Stepwise redesign of a nanobody against an antibiotic biosynthesis monooxygenase

The target was an antibiotic biosynthesis monooxygenase from Bacillaceae; the sequence used may be one domain of it.

Target sequence: MDRFGLFGKLTAKDGYGEQLASILLEASHAMKEVSGCELYVVSAAENEPDAVMVYEVWINEEAHKASLAMEATQNLIMQAKPIIAGMERISTFKPVGGKGL

Starting nanobody, with residues numbered sequentially along the chain: QVQLQESGGGVVGPGGSLRLACAFSGRTSDIFVVAWFRQTPGEERDFVAAILLDNGYTSYGDFVEGRFTITRDNAKNTVNLQMNFLKPEDTADYYCAAVTKGEYGLPEFYWGQGTQVTVSS

Every structure and every binding outcome reported here was computed; none was measured.

1. The binder bearing L52W/N55D/Y104E/F109W was predicted to underperform the best design so far, here the starting nanobody, which was kept. In CDR2, the binder's Leu52 had packed on target Glu62, Lys65 and Ala66, and its Asn55 had hydrogen-bonded to Glu62. In CDR3, Tyr104 had lightly touched target Met87, and Phe109 had packed on Ala69 and Gln74. The model gave no reliable placement for the four replacements. A charged Glu104 probably suited nonpolar Met87 poorly, but the mutations could not be separated.

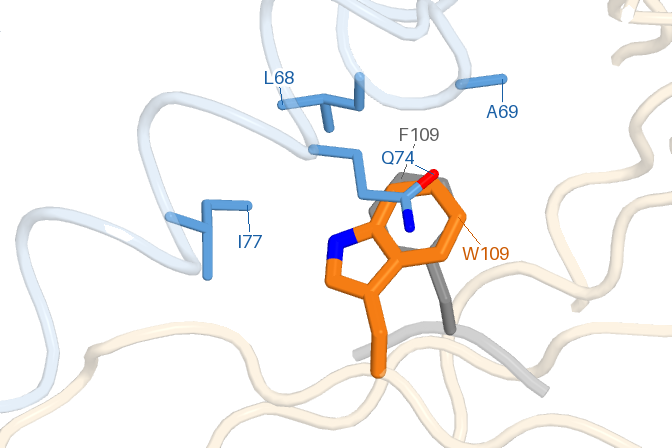
Close-up of F109W near target residues Leu68, Ala69, Gln74 and Ile77, with the old side chain in gray, the new one in orange and the target in blue. Each close-up shows one of several predicted models, with close polar atoms joined by dashes; some don't hold up in repeat predictions, and the text doesn't count them.

2. F32W/D54Q/Y57F/Y104S was read as a probable loss in affinity, and the starting nanobody remained the best design so far. Phe32 in CDR1 had packed on target Leu68. In CDR2, Asp54 had formed a salt bridge with target Lys65, and Tyr57 had lain against Glu62, Ala63 and Ala66. Tyr104 in CDR3 had only grazed Met87. None of the new contacts could be modelled with confidence. One likely contributor was D54Q, since neutral glutamine cannot form a salt bridge with Lys65.

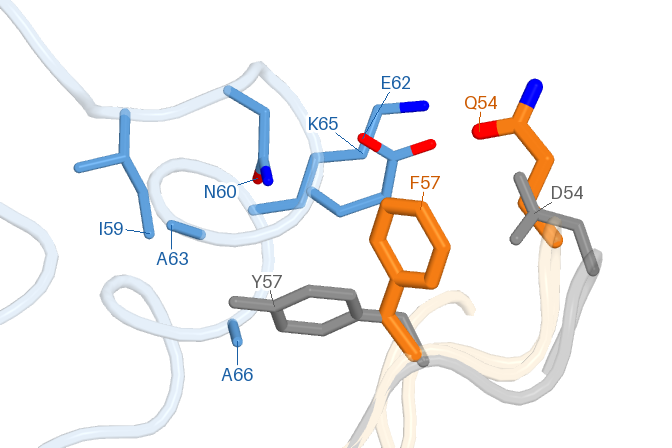
Close-up of Y57F and D54Q, laid onto the earlier design's pose, with target residues Asn60, Glu62, Ala63, Lys65 and Ala66.

3. Taken as a pair, L52E/Y57H appeared to disfavor binding in the predictions, so the starting nanobody was again retained. Both mutations fell in CDR2, where Leu52 packed on target Glu62, Lys65 and Ala66, and Tyr57 on Glu62, Ala63 and Ala66. The new side chains had no dependable modelled position. Glutamate at position 52 presumably gave up the nonpolar contact that leucine had offered Ala66, although the contribution of Y57H remained unknown.

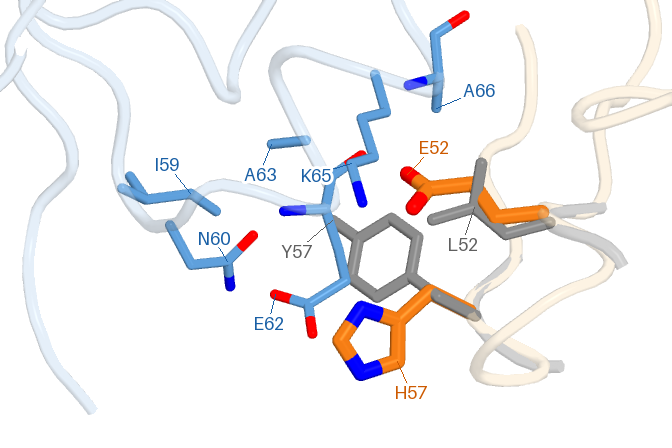
Close-up of Y57H and L52E, laid onto the earlier design's pose, with target residues Glu62, Ala63, Lys65 and Ala66.

4. The binder bearing Y57K/P107L was predicted to underperform the best design so far, and the starting nanobody stood. Tyr57 in CDR2 had packed on target Glu62, Ala63 and Ala66, while Pro107 in CDR3 had packed on Leu68 and Ile77. The prediction left the contacts of both replacements unresolved. Lysine is opposite in charge to Glu62, but it lacks the aromatic ring that had covered the two alanines, which may have mattered more.

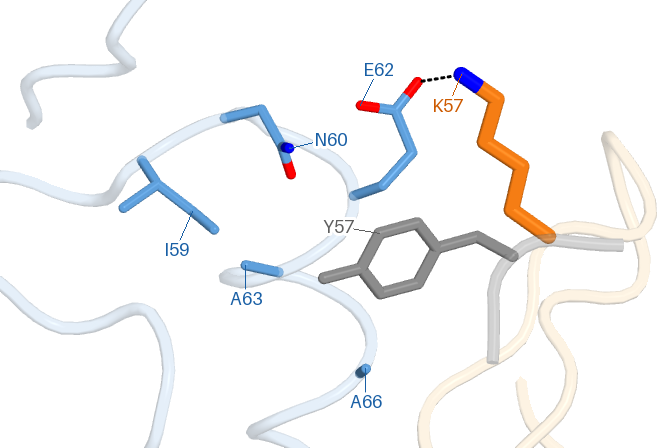
Close-up of Y57K with target residues Asn60, Glu62, Ala63 and Ala66.

5. S59L/V99T was read as a probable gain in affinity, and this binder became the best design so far. Ser59 in CDR2 had made only slight contact with target Ala66 and Met70; Leu59 packed on Met70. Val99 in CDR3 had packed on Ala69, whereas Thr99 touched Leu68 and Ala69 only lightly. Elsewhere, Phe109 gained packing on Ile77, while Tyr57 lost Ala66 and Pro107 lost Leu68. The binder's Asp46 also no longer sat close to the like-charged target Glu71. The nonpolar match between Leu59 and Met70 plausibly helped, but the pair was not tested apart.

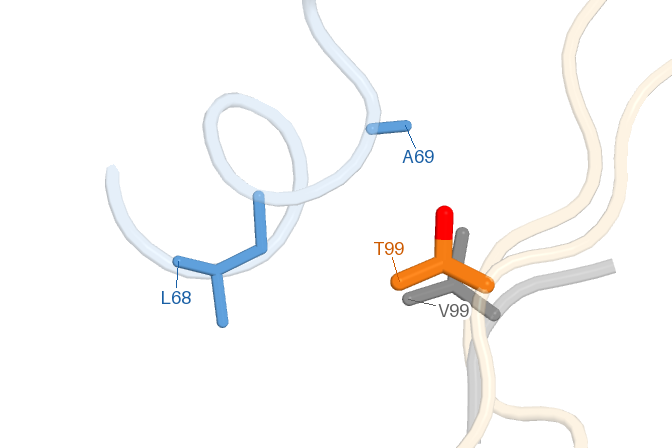
Close-up of V99T with target residues Leu68 and Ala69.

6. Taken together, D54N/L106F appeared to disfavor binding in the model, and the S59L/V99T binder was kept. In CDR2, Asp54 had held a salt bridge with target Lys65, and Asn54 made no lasting contact with the target. In CDR3, Leu106 had packed on Met87; Phe106 packed on both Lys81 and Met87. Tyr57 also gained packing on Asn60. Since contacts were otherwise added, the lost charge pairing with Lys65 was the likelier cause, though this was not isolated.

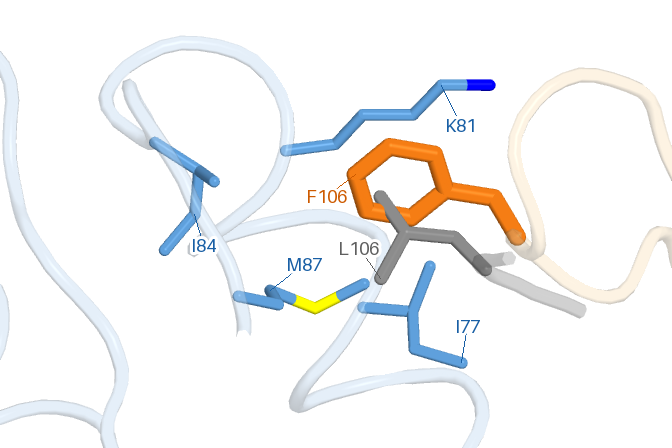
Close-up of L106F with target residues Ile77, Lys81, Ile84 and Met87.

7. The binder bearing A35E was predicted to fall far short of the best design so far, which was left unchanged. Ala35, in CDR1, had made slight contact with target Ala69. The model could not place Glu35 reliably against the target. As this was a single mutation, the predicted loss belonged to it alone. A larger, charged side chain probably could not be accommodated where a small nonpolar one had faced an alanine.

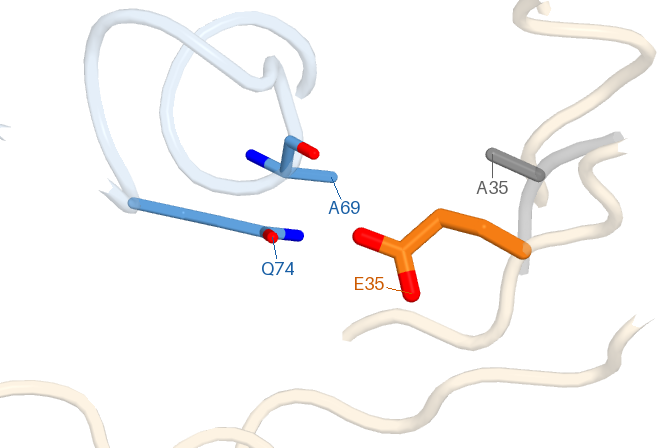
Close-up of A35E with target residues Ala69 and Gln74.

8. L59S/K101L/Y104F/L106G was read as a probable and large loss in affinity, so the S59L/V99T binder was retained. L59S restored the starting serine in CDR2, where Leu59 had packed on target Met70. In CDR3, Lys101 had no steady contact with the target, Tyr104 brushed Met87, and Leu106 packed on Met87. No trustworthy contacts emerged for the new residues. Serine and glycine both removed nonpolar bulk beside a methionine, which may explain part of the result.

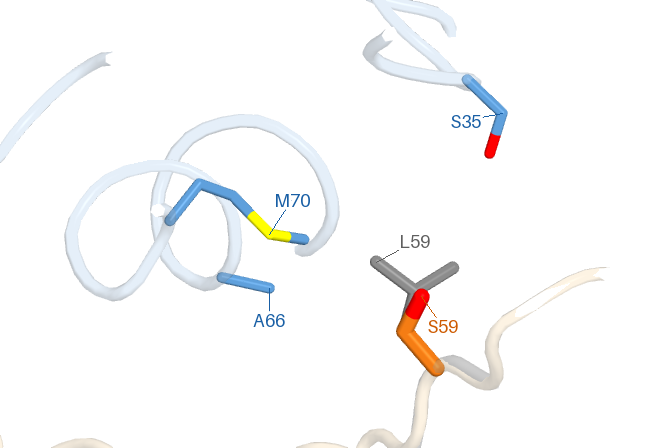
Close-up of L59S, laid onto the earlier design's pose, with target residues Ser35, Ala66 and Met70.

9. Taken as a set, Y104D/L106V/P107L/F109S appeared to disfavor binding strongly in the predictions, and it was not carried forward. All four positions lay in CDR3. Tyr104 had touched target Met87 lightly, Leu106 had packed on Met87, Pro107 on Ile77, and Phe109 on Gln74 and Ile77. The modelled interface became too uncertain to assign replacement contacts. Ser109 was probably too small to replace the packing of Phe109, but the other three mutations may have contributed.

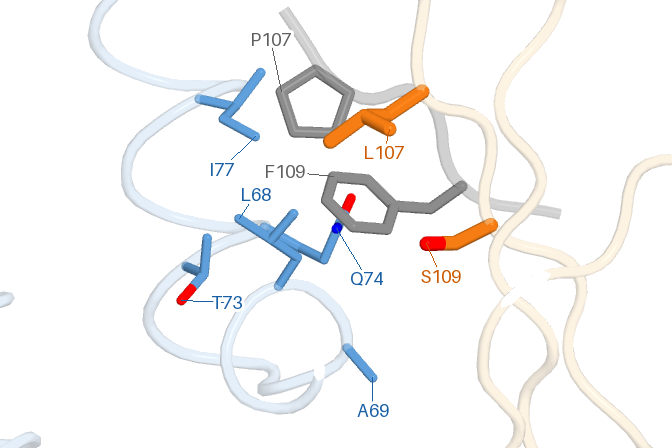
Close-up of F109S and P107L with target residues Leu68, Ala69, Thr73, Gln74 and Ile77.

10. The binder bearing Y104F/L106I was predicted to perform about like the best design so far, and the S59L/V99T binder was kept. In CDR3, Tyr104 had made a marginal contact with target Met87, and Phe104 made no steady one. Leu106 had packed on Met87; Ile106 did so too and added Lys81. Isoleucine and leucine are similar in size and both nonpolar, which may be why the exchange at position 106 was tolerated.

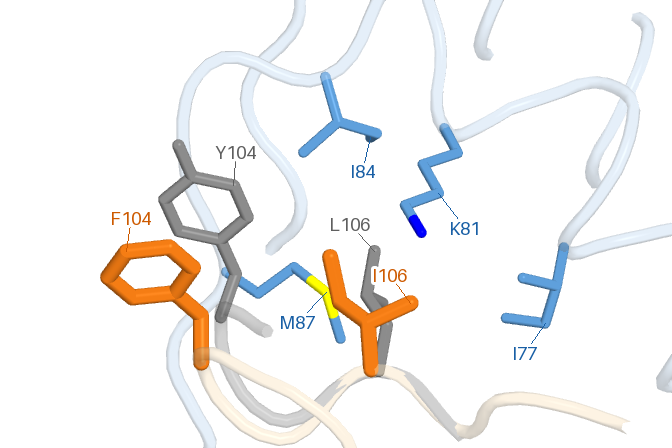
Close-up of L106I and Y104F with target residues Ile77, Lys81, Ile84 and Met87.

11. F109H was read as a probable gain in affinity, and the binder carrying it, along with S59L/V99T, became the best design so far. In CDR3, Phe109 had packed on target Gln74 and Ile77. His109 kept the contact with Gln74, lost that with Ile77, and made a hydrogen bond to the backbone of Leu68. Nearby, Leu106 gained packing on Ile84 and Pro107 on Leu68. With only one mutation made, the predicted gain could be assigned to it, and the new hydrogen bond was a plausible source.

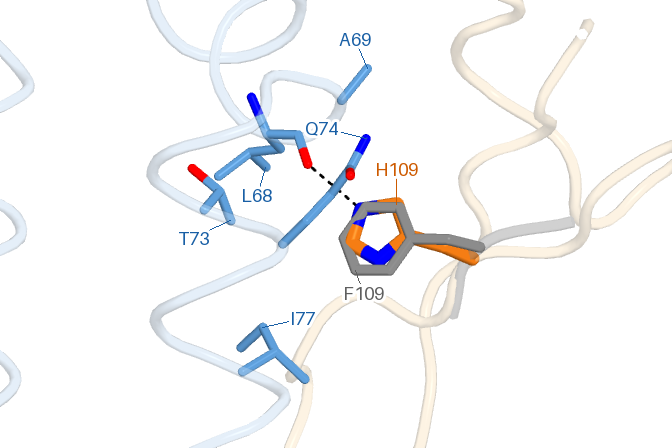
Close-up of F109H with target residues Leu68, Ala69, Thr73, Gln74 and Ile77.

12. Taken together, A35I/Y57N/L106E/P107V appeared to disfavor binding strongly in the model, and the F109H binder was retained. Ala35 in CDR1 had lightly met target Ala69, and Tyr57 in CDR2 had packed on Glu62 and Ala63. In CDR3, Leu106 had packed on Ile77, Ile84 and Met87, and Pro107 on Leu68 and Ile77. The replacements were not placed with any certainty. Glu106 would have brought a charge to a nonpolar patch, a likely but unisolated penalty.

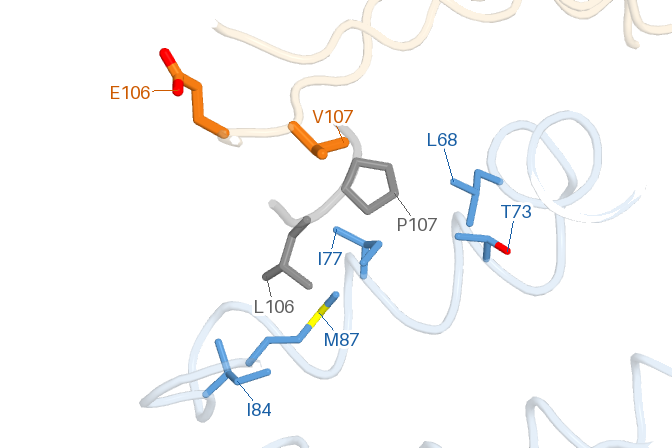
Close-up of P107V and L106E, laid onto the earlier design's pose, with target residues Leu68, Thr73, Ile77, Ile84 and Met87.

13. The binder bearing F32E/T99W/L106F/P107L was predicted to underperform the best design so far by a wide margin, and the F109H binder stood. Phe32 in CDR1 had packed on target Leu68. In CDR3, Thr99 had packed on Leu68 and Ala69, Leu106 on Ile77, Ile84 and Met87, and Pro107 on Leu68 and Ile77. The computed pose was too unsure to show what replaced these contacts. Charged Glu32 was probably a poor partner for nonpolar Leu68, though any of the four may have contributed.

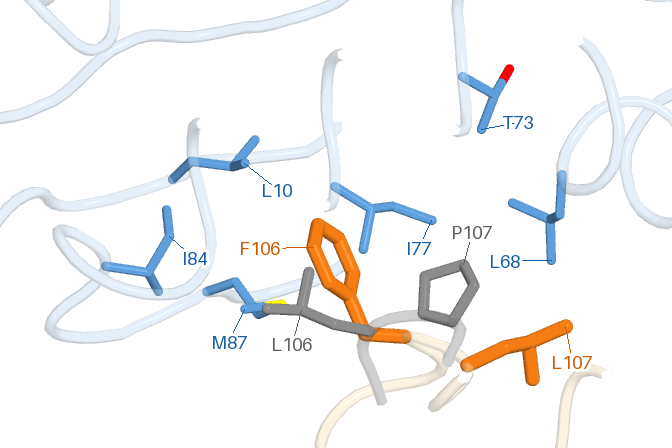
Close-up of L106F and P107L with target residues Leu68, Thr73, Ile77, Ile84 and Met87.

14. Y57K/Y104M was read as a probable and large loss in affinity, and the F109H binder again remained the best design so far. Tyr57 in CDR2 had packed on target Glu62 and Ala63, while Tyr104 in CDR3 had touched Ala85 and Met87 slightly. Neither new side chain had a settled position in the model. Both mutations removed an aromatic ring, which may have weakened the fit, but their separate effects were unknown.

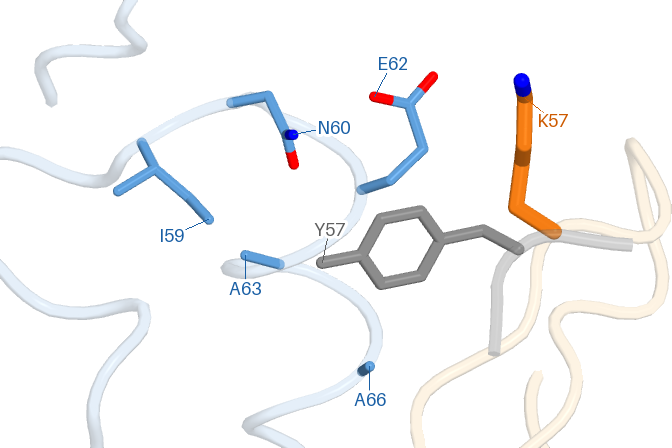
Close-up of Y57K with target residues Asn60, Glu62, Ala63 and Ala66.

15. Taken as a pair, F32H/T99P appeared to disfavor binding strongly in the predictions, and the F109H binder was kept. Phe32 in CDR1 had packed on target Leu68, and Thr99 in CDR3 on Leu68 and Ala69. No firm contacts could be assigned to His32 or Pro99. Histidine is more polar than phenylalanine and so probably matched Leu68 less well; the share due to T99P could not be determined.

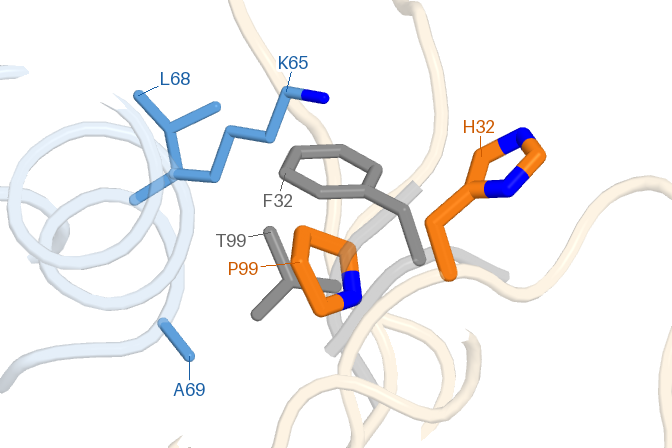
Close-up of T99P and F32H with target residues Lys65, Leu68 and Ala69.

16. The binder bearing I31V/N55E/K101L/Y104F was predicted to outperform the best design so far and took its place. In CDR2, Asn55 had hydrogen-bonded to target Glu62; Glu55 packed on Glu62 and formed a salt bridge with Lys65, while Asp54 lost its own. In CDR3, Tyr104 had lightly touched Ala85 and Met87, whereas Phe104 packed on Ile84, Ala85 and Gly86. Pro107 also gained packing on Thr73. Positions 31, in CDR1, and 101, in CDR3, had no steady target contact before or after. The firmer packing of nonpolar Phe104 may have contributed, but no single mutation could be credited.

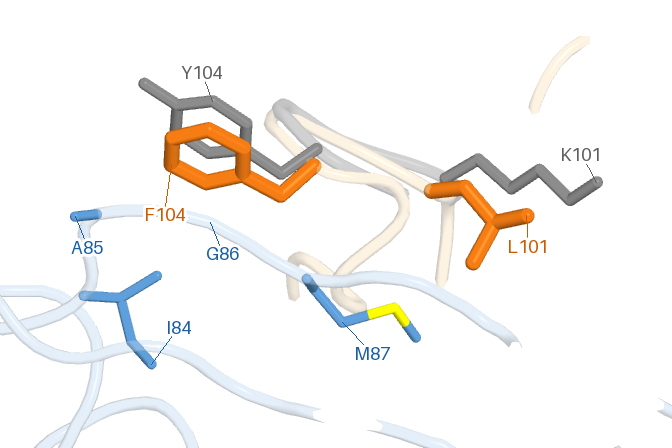
Close-up of Y104F and K101L with target residues Ile84, Ala85, Gly86 and Met87.

17. E55K/F104V was read as a probable loss in affinity, and the I31V/N55E/K101L/Y104F binder was retained. Glu55 in CDR2 had packed on target Glu62 and bridged to Lys65; Lys55 had no steady contact, although Asp54 regained a salt bridge with Lys65. In CDR3, Phe104 had packed on Ile84, Ala85 and Gly86, while Val104 only skimmed Met87. Pro107 lost its contact with Thr73. Valine's smaller side chain probably covered less of the target, but E55K may have contributed as well.

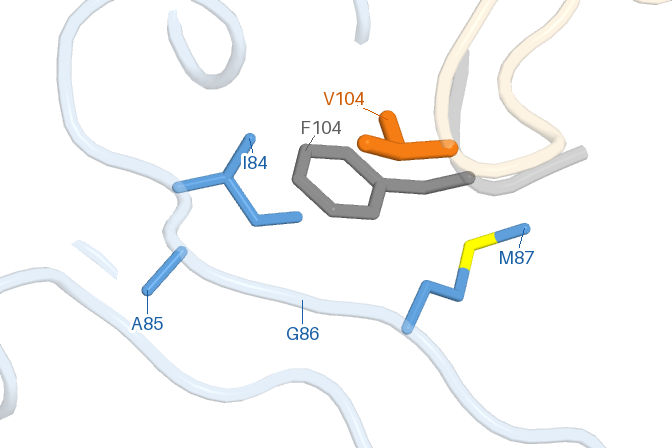
Close-up of F104V with target residues Ile84, Ala85, Gly86 and Met87.

The best design overall was therefore the one from paragraph 16, which combined I31V, N55E, S59L, V99T, K101L, Y104F and F109H. It was predicted to bind far better than the starting nanobody, with a confidently modelled interface.

Final nanobody: QVQLQESGGGVVGPGGSLRLACAFSGRTSDVFVVAWFRQTPGEERDFVAAILLDEGYTLYGDFVEGRFTITRDNAKNTVNLQMNFLKPEDTADYYCAATTLGEFGLPEHYWGQGTQVTVSS

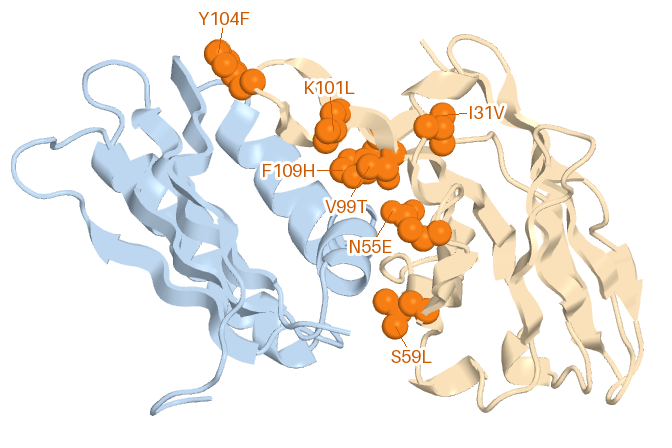
The whole final complex, with the target in pale blue, the binder in pale orange and the side chains that differ from the start shown as orange spheres.

What this target wants from a binder

The predictions favored a largely nonpolar interface with a few well-placed polar groups. In CDR1, they favored Phe32 against target Leu68 and a small residue at position 35; only the penalty for A35E was isolated. In CDR2, Leu52 and Tyr57 suited the surface around Glu62, Ala63 and Ala66, and every tested replacement of either belonged to a losing combination. Leucine at position 59 suited Met70, and an acid at position 54 or 55 could pair with Lys65.

In CDR3, a nonpolar side chain at position 106 suited Ile77, Ile84 and Met87, with leucine and isoleucine predicted to be nearly interchangeable. Phe104 could cover Ile84, Ala85 and Gly86, and Pro107 was best left in place. His109 had the clearest support, as its predicted gain came from a single mutation.

The predictions advised against charge at positions 32, 35, 52, 104 and 106, and against trimming the side chains at 104, 106 and 109. Except at positions 35 and 109, these lessons rest on mutations made in combination and should be held with corresponding caution.